# Side-chain replacements in an antibody Fv against regulatory protein GemA

Target, regulatory protein GemA: MESLQKQTWMKLIHTARRQLNLDDEAYRSILQGAAGVASSKDLQTSNQFDEVMKAFKNLGFRYRQKQEVILPNRASKAQIAYIKKLWDLGSRTKTEAGLRHFLQRIAHVDHVNFLTKQQASAVILALQDVTKKAQKEEPNQDSIK

Starting Fv, numbered sequentially along each chain: VH: DVQLQESGPGLVKPSQSLSLTCSVTGYSITSAGNWNWIRQFPGNKLEWMGYIGYDGSTRYNPSLKNRVSITRDTSKNQFFLKLNSVTAEDTARYYCTREILGFDYWGQGTLVTVSA VL: DIVMTQSQKFMSTSVGDRVSITCKASQNVDEFVAWYQQKPGQSPKLLIYSASSRHTGVPDRFTGSGSGTDFTLTINNMKSEDLADYFCQQDNGYPFTFGAGTKLELK

Modelled complex:
Amino acid sequence: MESLQKQTWMKLIHTARRQLNLDDEAYRSILQGAAGVASSKDLQTSNQFDEVMKAFKNLGFRYRQKQEVILPNRASKAQIAYIKKLWDLGSRTKTEAGLRHFLQRIAHVDHVNFLTKQQASAVILALQDVTKKAQKEEPNQDSIK
Amino acid sequence: DVQLQESGPGLVKPSQSLSLTCSVTGYSITSAGNWNWIRQFPGNKLEWMGYIGYDGSTRYNPSLKNRVSITRDTSKNQFFLKLNSVTAEDTARYYCTREILGFDYWGQGTLVTVSA
Amino acid sequence: DIVMTQSQKFMSTSVGDRVSITCKASQNVDEFVAWYQQKPGQSPKLLIYSASSRHTGVPDRFTGSGSGTDFTLTINNMKSEDLADYFCQQDNGYPFTFGAGTKLELK
């Protein structure tokens, strides 16, 4: 079973290979030099992926965000928005680093955009569980603000 | 609400395997969270041993390399610790815990003594 | 491994005092530090996560602060029921690691 994050990495790396017209030897040399792997399937961390994409950019690759490959099992925009809402409600430190850290611990992904629908549901349930008691402990909030 | 309870033998002989069970009530181990084992040595030092996630993924403390495994039985809502090749230095109180934001629920802990 | 250092093993205090327990990480851990309270014969209990967020049910007299490498747990208006061991723990990187603990004692 491959994560949505890893499938996205593999698709983007192969897009860069096609744009740059890299043959097998050049492609594998770049992977080995940037991340120490022989195949995009062997990437384990976001840092390895970032180093590979830097190398492609140095060779002239120009990435367009709107063309990211999105797998069909991706979390919905509504799920992602709700996760962000629950995070803001339940955490006193409402940072992007904090949310990333939480997602790494629970769902083993580096960002909400890499969540599957099933992973997003699990994250929502976890955040609901920890926030329901926090909401009970803060009773004096006006809803009109 | 959520409760965790450790069970297993309190005495284990050197070179054998330590096996513990964590029974969870009030929350499904497949719903959300990471299910951890943490031990506390004589002298109160705490050591994280590893976890099994709600999705079955595992991660282990490298210091326990190749000796530790964590598994689960989702139908019984239990997860397990196995520690191989134990020595007296593995004598500790073993806790199971849930992790969502911090280790928010702990079992009472079970004392395991490794002695001949 | 990231080493979490609690330089004071024991701290003497009185009821009503403001007590500050410190913890230093051997490298940057951002805000990813938790604090636990452990009374004799009991399991650790979560007080603070993410450096400053109080766990549900924890009294307001417990506050956490810090980021990077230096972290502090502060108990305002110390009560006798707060006499315990206190542990910091980082979860910025694997393996998760704990400080050696600080024991609060009367006087």
């Amino acid at each position: 079973m491959e994560s949505l994050q890893k499938q996205t990495w593999m698709k983007l790396i192969h897009t860069a290979r096609r744009q740059l017209n890299l043959d097998d030897e050049a492609y594998r040399s770049i992977l080995q030099g940037a991340a120490g792997v022989a195949s995009s399937k062997d990437l384990q961390t976001s840092n390895q992926f970032d180093e590979v994409m830097k190398a492609f950019k140095n060779l002239g690759f120009r990435y367009r965000q709107k063309q990211e490959v999105i797998l069909p099992n991706r979390a919905s925009k509504a799920q992602i928005a709700y996760i962000k809402k629950l995070w803001d409600l339940g955490s006193r430190t409402k940072t992007e680093a904090g949310l990333r850290h939480f997602l790494q611990r629970i769902a083993h992904v580096d960002h909400v955009n890499f969540l599957t629908k099933q992973q997003a549901s699990a994250v929502i349930l976890a955040l609901q569980d920890v926030t329901k008691k926090a909401q009970k402990e803060e009773p004096n909030q006006d809803s009109i603000k | 609400d959520v409760q965790l309870q450790e069970s297993g033998p309190g005495l284990v002989k050197p070179s054998q395997s330590l096996s513990l069970t964590c029974s969870v009530t009030g929350y499904s181990i497949t719903s959300a969270g990471n299910w951890n084992w943490i031990r506390q040595f004589p002298g109160n030092k705490l050591e994280w041993m590893g976890y099994i996630g709600y999705d079955g993924s595992t991660r282990y403390n490298p210091s326990l390399k190749n000796r530790v495994s964590i598994t689960r039985d989702t139908s019984k809502n239990q997860f397990f610790l196995k520690l191989n090749s134990v020595t007296a230095e593995d004598t500790a109180r073993y806790y199971c815990t849930r992790e969502i934001l911090g280790f928010d629920y702990w079992g009472q802990g079970t004392l395991v003594t490794v002695s001949a | 491994d990231i080493v979490m250092t609690q330089s004071q093993k024991f701290m003497s205090t009185s009821v009503g005092d403001r007590v500050s327990i410190t913890c230093k990480a051997s490298q940057n851990v951002d805000e990813f530090v938790a604090w636990y309270q452990q009374k004799p014969g009991q399991s650790p209990k979560l007080l603070i996560y993410s450096a400053s967020s109080r766990h549900t049910g924890v009294p307001d007299r417990f506050t956490g602060s810090g980021s990077g490498t230096d972290f502090t747990l502060t108990i305002n208006n110390m009560k006798s029921e707060d006499l315990a061991d206190y542990f910091c723990q980082q979860d910025n990187g694997y393996p998760f690691t704990f400080g050696a603990g600080t024991k609060l004692e009367l006087k």

All structures here are computed, and every binding outcome is a prediction drawn from them rather than a measurement.

## The heavy-chain loops near target D129 and F102

The first variant carries heavy Y27R, replacing a CDR-H1 tyrosine that rests against target D129. The replacement is predicted to improve binding. The arginine forms a salt bridge with D129, and this charge pairing is the likely benefit. The variant becomes the template, the best design so far and the basis for further replacements.

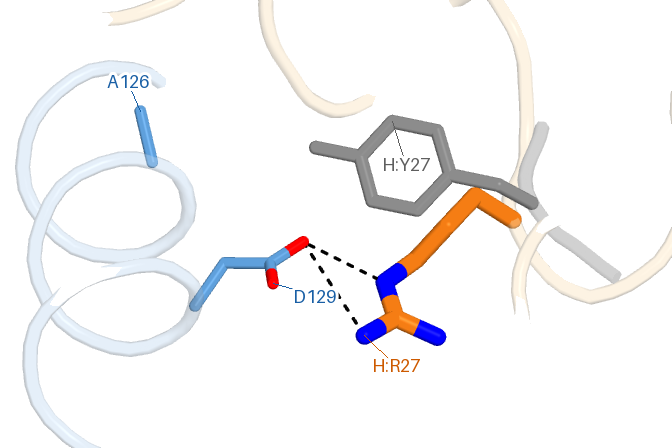
Heavy Y27R beside target A126 and D129, with the old side chain gray, the new one orange and target residues blue. In every panel, a dashed line is a polar contact in that particular model; the text goes by what most predictions agree on, which may be fewer bonds.

Heavy E99D and L101W are combined with light S52H. Heavy E99 pairs with target R105, heavy L101 contacts target W87, F102 and V130, and light S52 grazes target T93. This is a far poorer predicted binder, and the template stands. No reliable pose emerges, so crowding by the tryptophan is only a possibility.

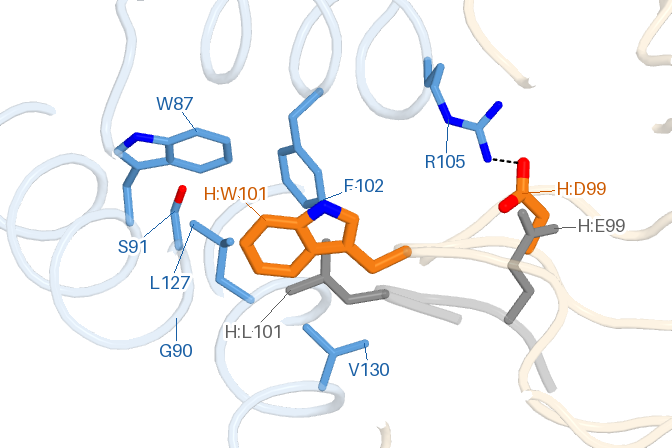
Heavy L101W and E99D with target W87, F102, R105 and V130.

Heavy I100N replaces a CDR-H3 isoleucine lying against target F102, A126 and V130. The change is expected to hurt and is dropped. Asparagine hydrogen-bonds to the A126 backbone but loses F102 and V130. In this template, the new bond apparently does not repay the lost nonpolar contact.

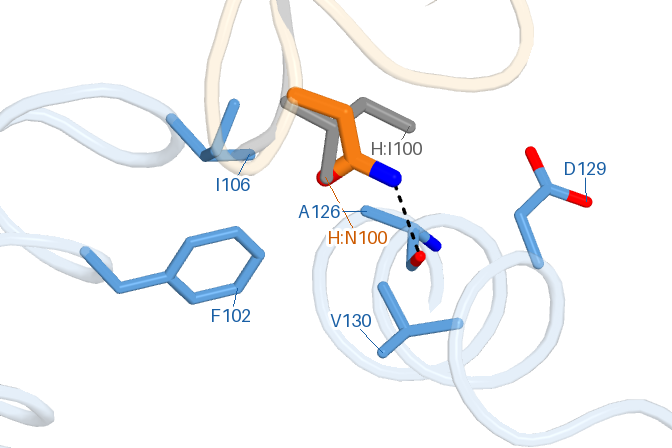
Heavy I100N among target F102, A126 and V130.

## Around target R105, G90 and H108

Heavy E99F is tried with light N92G and F96L. Heavy E99 and light F96 both engage target R105, while light N92 only brushes target H101 and R105. Predicted binding is about the same, so the template stays. Heavy F99 merely grazes target I106, light G92 remains marginal, and light L96 has no lasting contact. The salt bridge from heavy E99 seems dispensable in this combination.

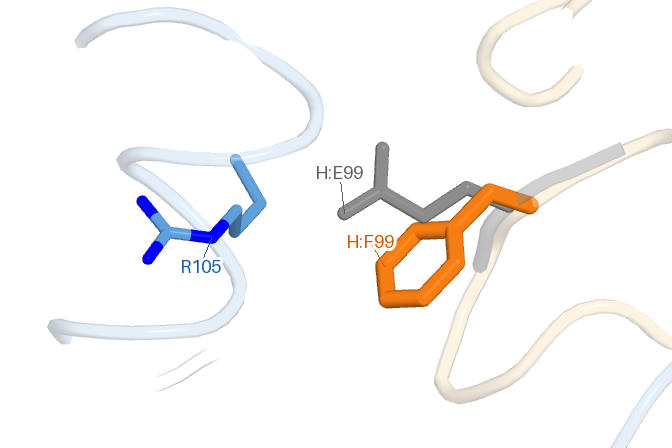
Heavy E99F next to target R105.

The next variant carries light Y49W, D91M and Y94H. Y49 skims target G90, D91 makes backbone hydrogen bonds with target H101 and R105, and Y94 hydrogen-bonds to R105. The set is expected neither to help nor to hurt, and is not kept. Light W49 settles against target W87, G90 and S91, while light M91 and H94 give up R105. The gains and losses may cancel.

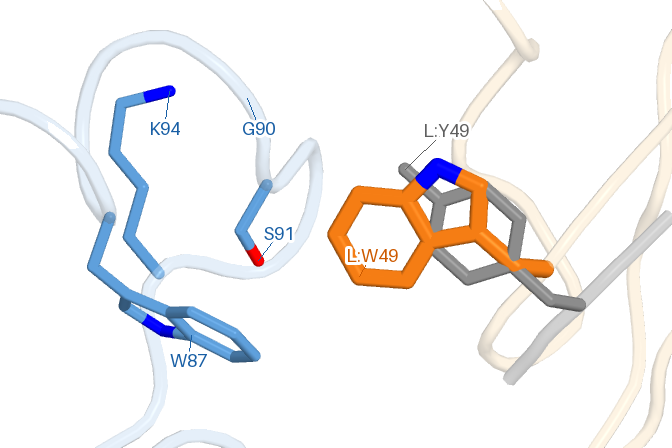
Light Y49W with target W87, G90, S91 and K94.

Heavy Y54F and S57V accompany light F32L. Heavy Y54 contacts target I106 and A122, heavy S57 hydrogen-bonds to target H108, and light F32 covers target G98 and H101. Together they are predicted to impair binding and are discarded. Heavy F54 keeps its partners, but the valine touches H108 without a hydrogen bond, and the leucine no longer reaches G98. Either loss could contribute, as could light Y94 parting from target R105.

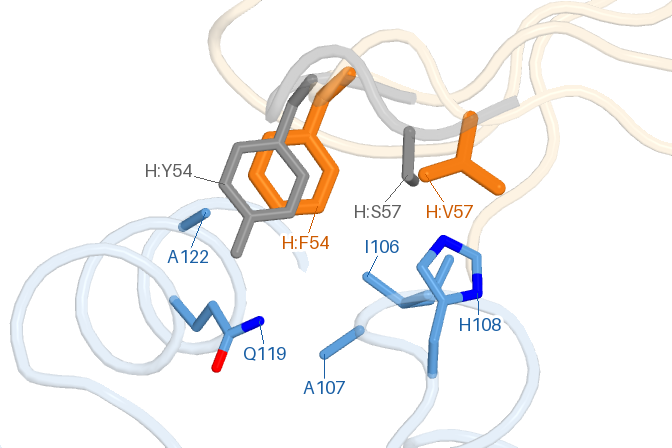
Heavy Y54F and S57V near target I106, H108 and A122.

## The nonpolar patch and target H101

Heavy G33F and L101F are introduced with light D91Y. Heavy G33 scarcely reaches target I106, heavy L101 meets target W87, F102 and V130, and light D91 has backbone hydrogen bonds with target H101 and R105. The result is a better predicted binder and the new template. Heavy F33 lies against target A126 and D129, heavy F101 keeps the leucine's partners, and light Y91 leans on H101 and R105. The rings probably fill the interface more fully, though none can be credited alone.

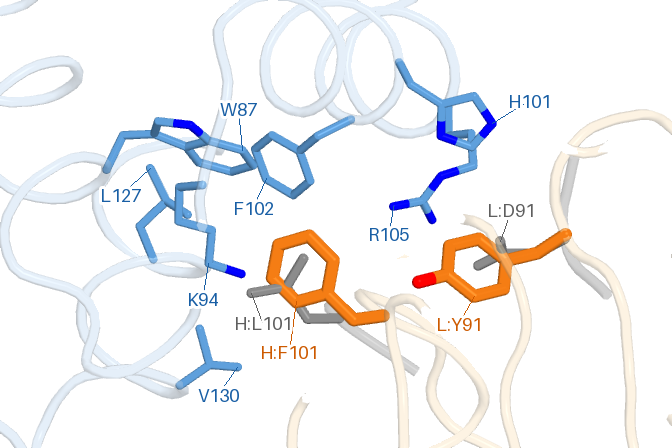
Heavy L101F and light D91Y with target W87, H101, F102, R105 and V130.

Heavy A32G and F101L come with light S53N. Heavy A32 contacts target A122, heavy F101 occupies the nonpolar patch around target F102, and light S53 touches target R92. The combination is expected to hurt greatly and is set aside. The glycine nearly loses A122 and the leucine loses target V130. Light N53 gains hydrogen bonds to target T93 and the R92 backbone, but these apparently cannot offset the thinner packing.

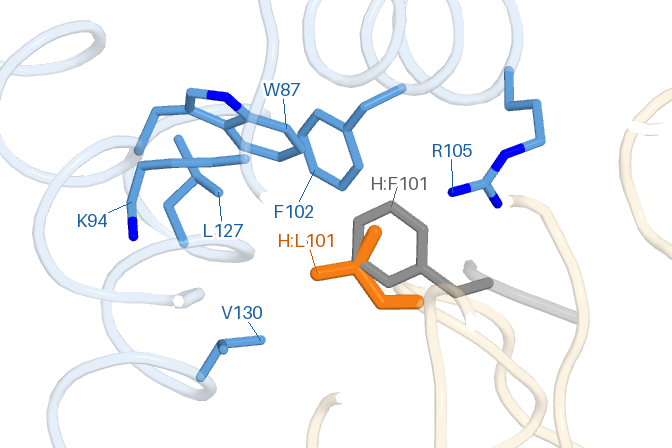
Heavy F101L facing target W87, F102, L127 and V130.

Another variant combines heavy R27Y, G53F and I100G. R27 pairs with target D129, G53 has no persistent contact, and I100 touches target F102, A126 and V130. It is a much poorer predicted binder, leaving the template unchanged. The complex cannot be modeled with confidence, so removal of the charge, loss of the isoleucine and added bulk all remain possible causes.

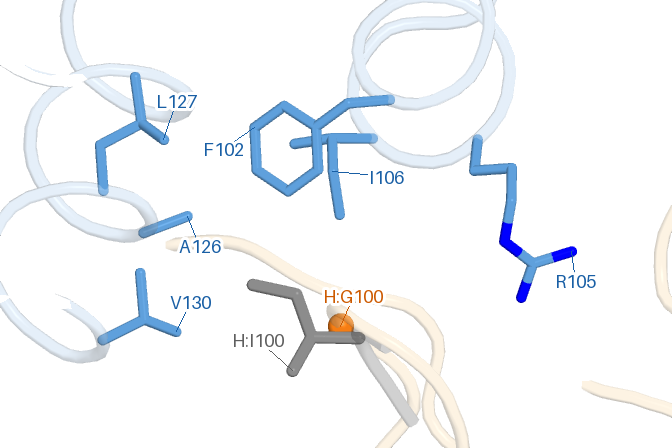
Heavy I100G with target F102, R105, A126 and V130.

Light Y91R replaces the tyrosine that leans on target H101 and R105. It is predicted to impair binding, and the tyrosine stays. The arginine still contacts H101 but brings a positive charge close to R105, which loses its salt bridge with heavy E99. Repulsion is the likely explanation.

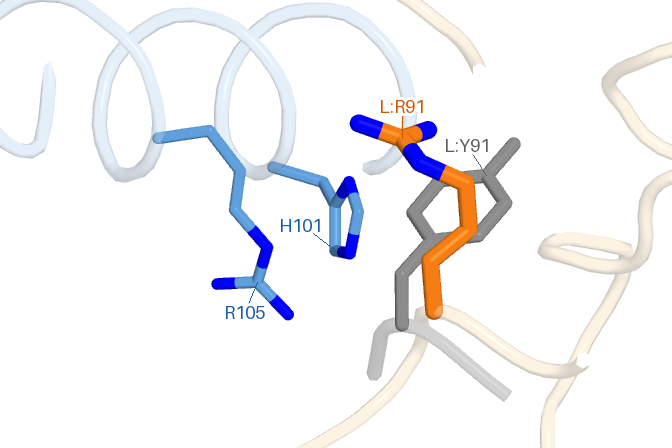
Light Y91R beside target H101 and R105.

## Target T93, A126 and the CDR-L3 contacts

Heavy I100N returns, now with light S53D and F96L. Heavy I100 contacts target F102, A126 and V130, light S53 touches target R92, and light F96 just reaches target R105. This set is expected to help and is carried forward. Heavy N100 again bonds to the A126 backbone, light D53 sits against R92 and hydrogen-bonds to both side chain and backbone of target T93, and light L96 remains peripheral. Since I100N alone was unfavorable earlier, the aspartate is a plausible source of the gain, but it is not isolated and the template has also changed.

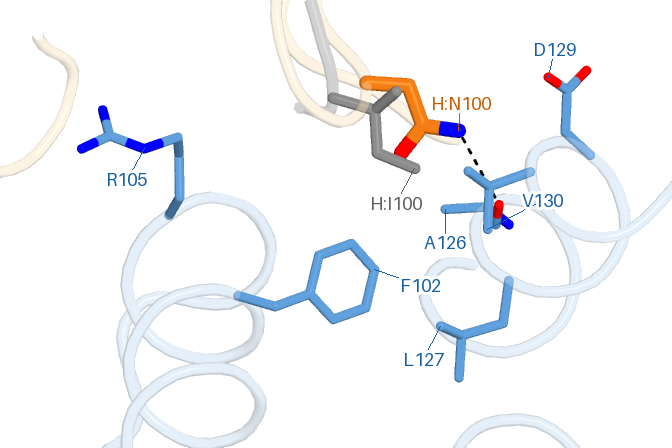
Heavy I100N near target F102, A126, D129 and V130.

Light N92Q lengthens a side chain that makes only glancing contact with target H101. The variant is a poorer predicted binder and is not retained. Its only contact change is a new backbone hydrogen bond with H101, which does not explain the outcome.

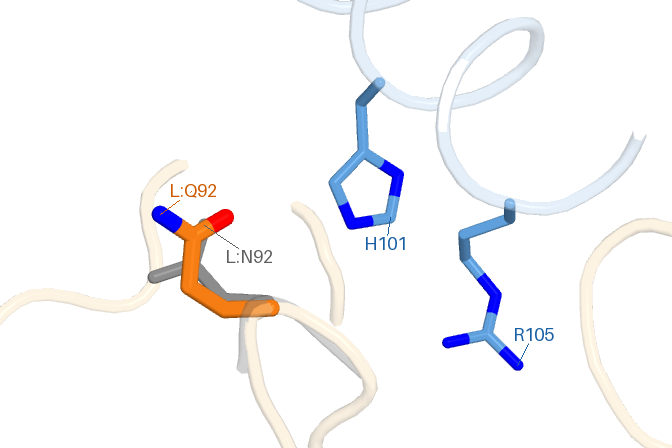
Light N92Q with target H101 and R105.

Light Y94N replaces a tyrosine that lies along target R105 and hydrogen-bonds to it. Predicted to improve binding, this replacement enters the template. Asparagine preserves the hydrogen bond, and R105 now rests against light L96 instead of light Y91. A smaller polar partner may let the arginine settle more comfortably.

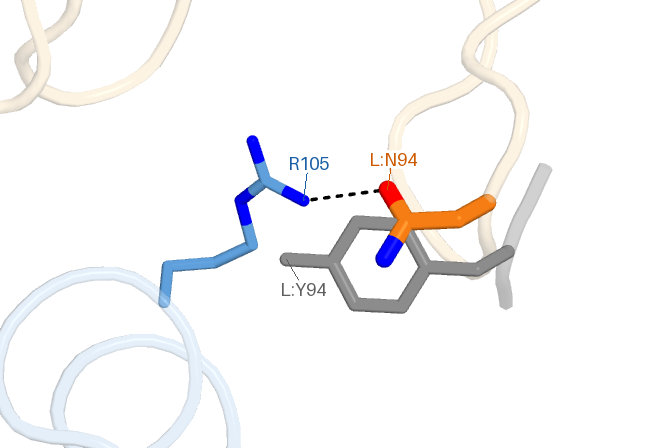
Light Y94N next to target R105.

## The aromatic contacts at target A126 and F102

Heavy F33E and D55G are joined by light L96M. Heavy F33 covers target A126 and D129, heavy D55 hydrogen-bonds to target H108, and light L96 contacts target R105. The variant is predicted to impair binding severely and is dropped. Its placement on the target is uncertain. Glutamate near D129 could be repelled, but the other replacements may also matter.

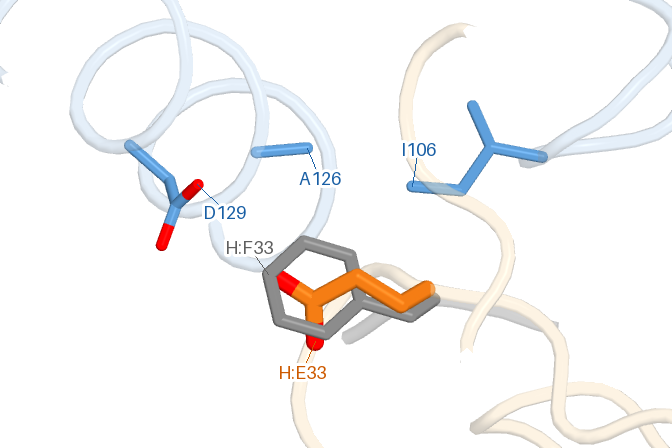
Heavy F33E, laid onto the template's pose, with target I106, A126 and D129.

Heavy F101Y adds a hydroxyl to the ring seated among target W87, F102, L127 and V130. This alone is expected to hurt greatly, so phenylalanine is retained. The tyrosine loses W87 and L127, and the Fv shifts on the target. The nonpolar site probably cannot accommodate a polar group at the ring's tip.

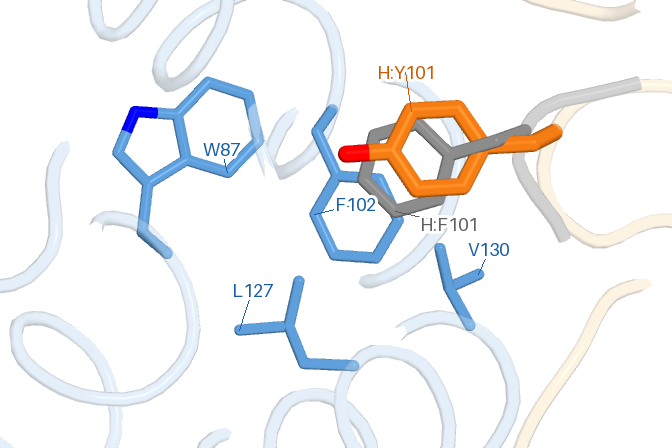
Heavy F101Y among target W87, F102, L127 and V130.

Heavy F33I and E99P are paired with light Y91D. Heavy F33 contacts target A126 and D129, heavy E99 forms a salt bridge with target R105, and light Y91 rests on target H101. A far poorer predicted binder results, and the template holds. With no dependable pose, the cause is unresolved, though the aromatic surfaces are gone and proline may distort CDR-H3.

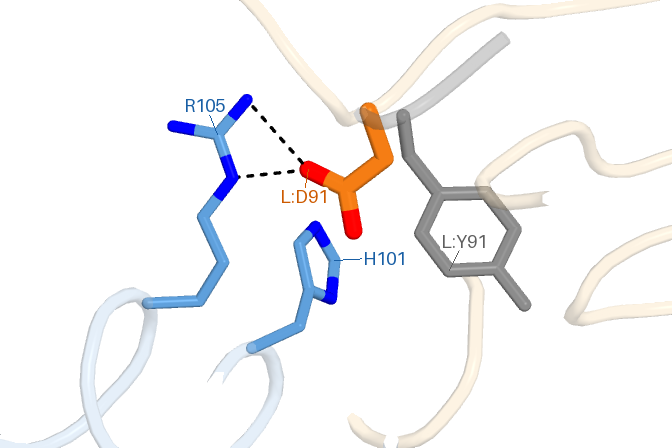
Light Y91D beside target H101 and R105.

## The whole interface

The best design is the template that took up light Y94N. It carries heavy Y27R, G33F, I100N and L101F with light S53D, D91Y, Y94N and F96L. It is a far better predicted binder than the starting Fv, and its interface is modeled with confidence.

Final design: VH: DVQLQESGPGLVKPSQSLSLTCSVTGRSITSAFNWNWIRQFPGNKLEWMGYIGYDGSTRYNPSLKNRVSITRDTSKNQFFLKLNSVTAEDTARYYCTRENFGFDYWGQGTLVTVSA VL: DIVMTQSQKFMSTSVGDRVSITCKASQNVDEFVAWYQQKPGQSPKLLIYSASDRHTGVPDRFTGSGSGTDFTLTINNMKSEDLADYFCQQYNGNPLTFGAGTKLELK

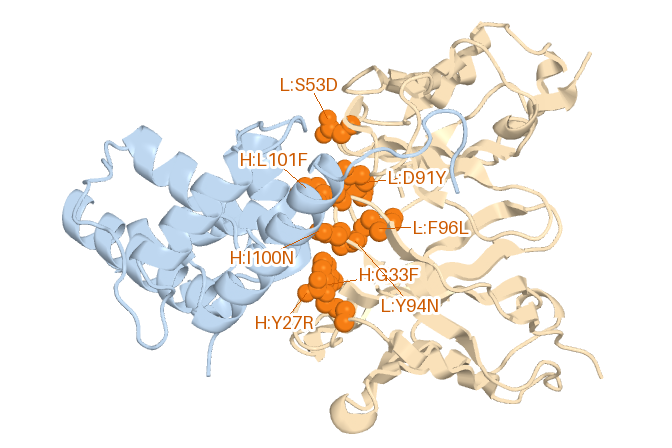
The final complex, with the target pale blue, the binder pale orange and side chains that differ from the start as orange spheres.

The predictions favor phenylalanine at heavy 101, against target W87, F102, L127 and V130, and arginine at heavy 27, opposite target D129. Around target H101 and R105, they prefer tyrosine to arginine at light 91 and a small hydrogen-bonding side chain at light 94. An aromatic ring at heavy 33 and aspartate at light 53, beside target R92 and T93, also appear favorable, though only combined replacements support them. Asparagine at heavy 100 belongs to a favorable combination but is disfavored when tried alone.

The predictions argue most clearly against a ring hydroxyl at heavy 101, a positive charge at light 91 and glutamine at light 92. More tentatively, they discourage an acid at heavy 33, glycine at heavy 32 or 100, and removal of the hydrogen bonds from heavy D55 and S57 to target H108.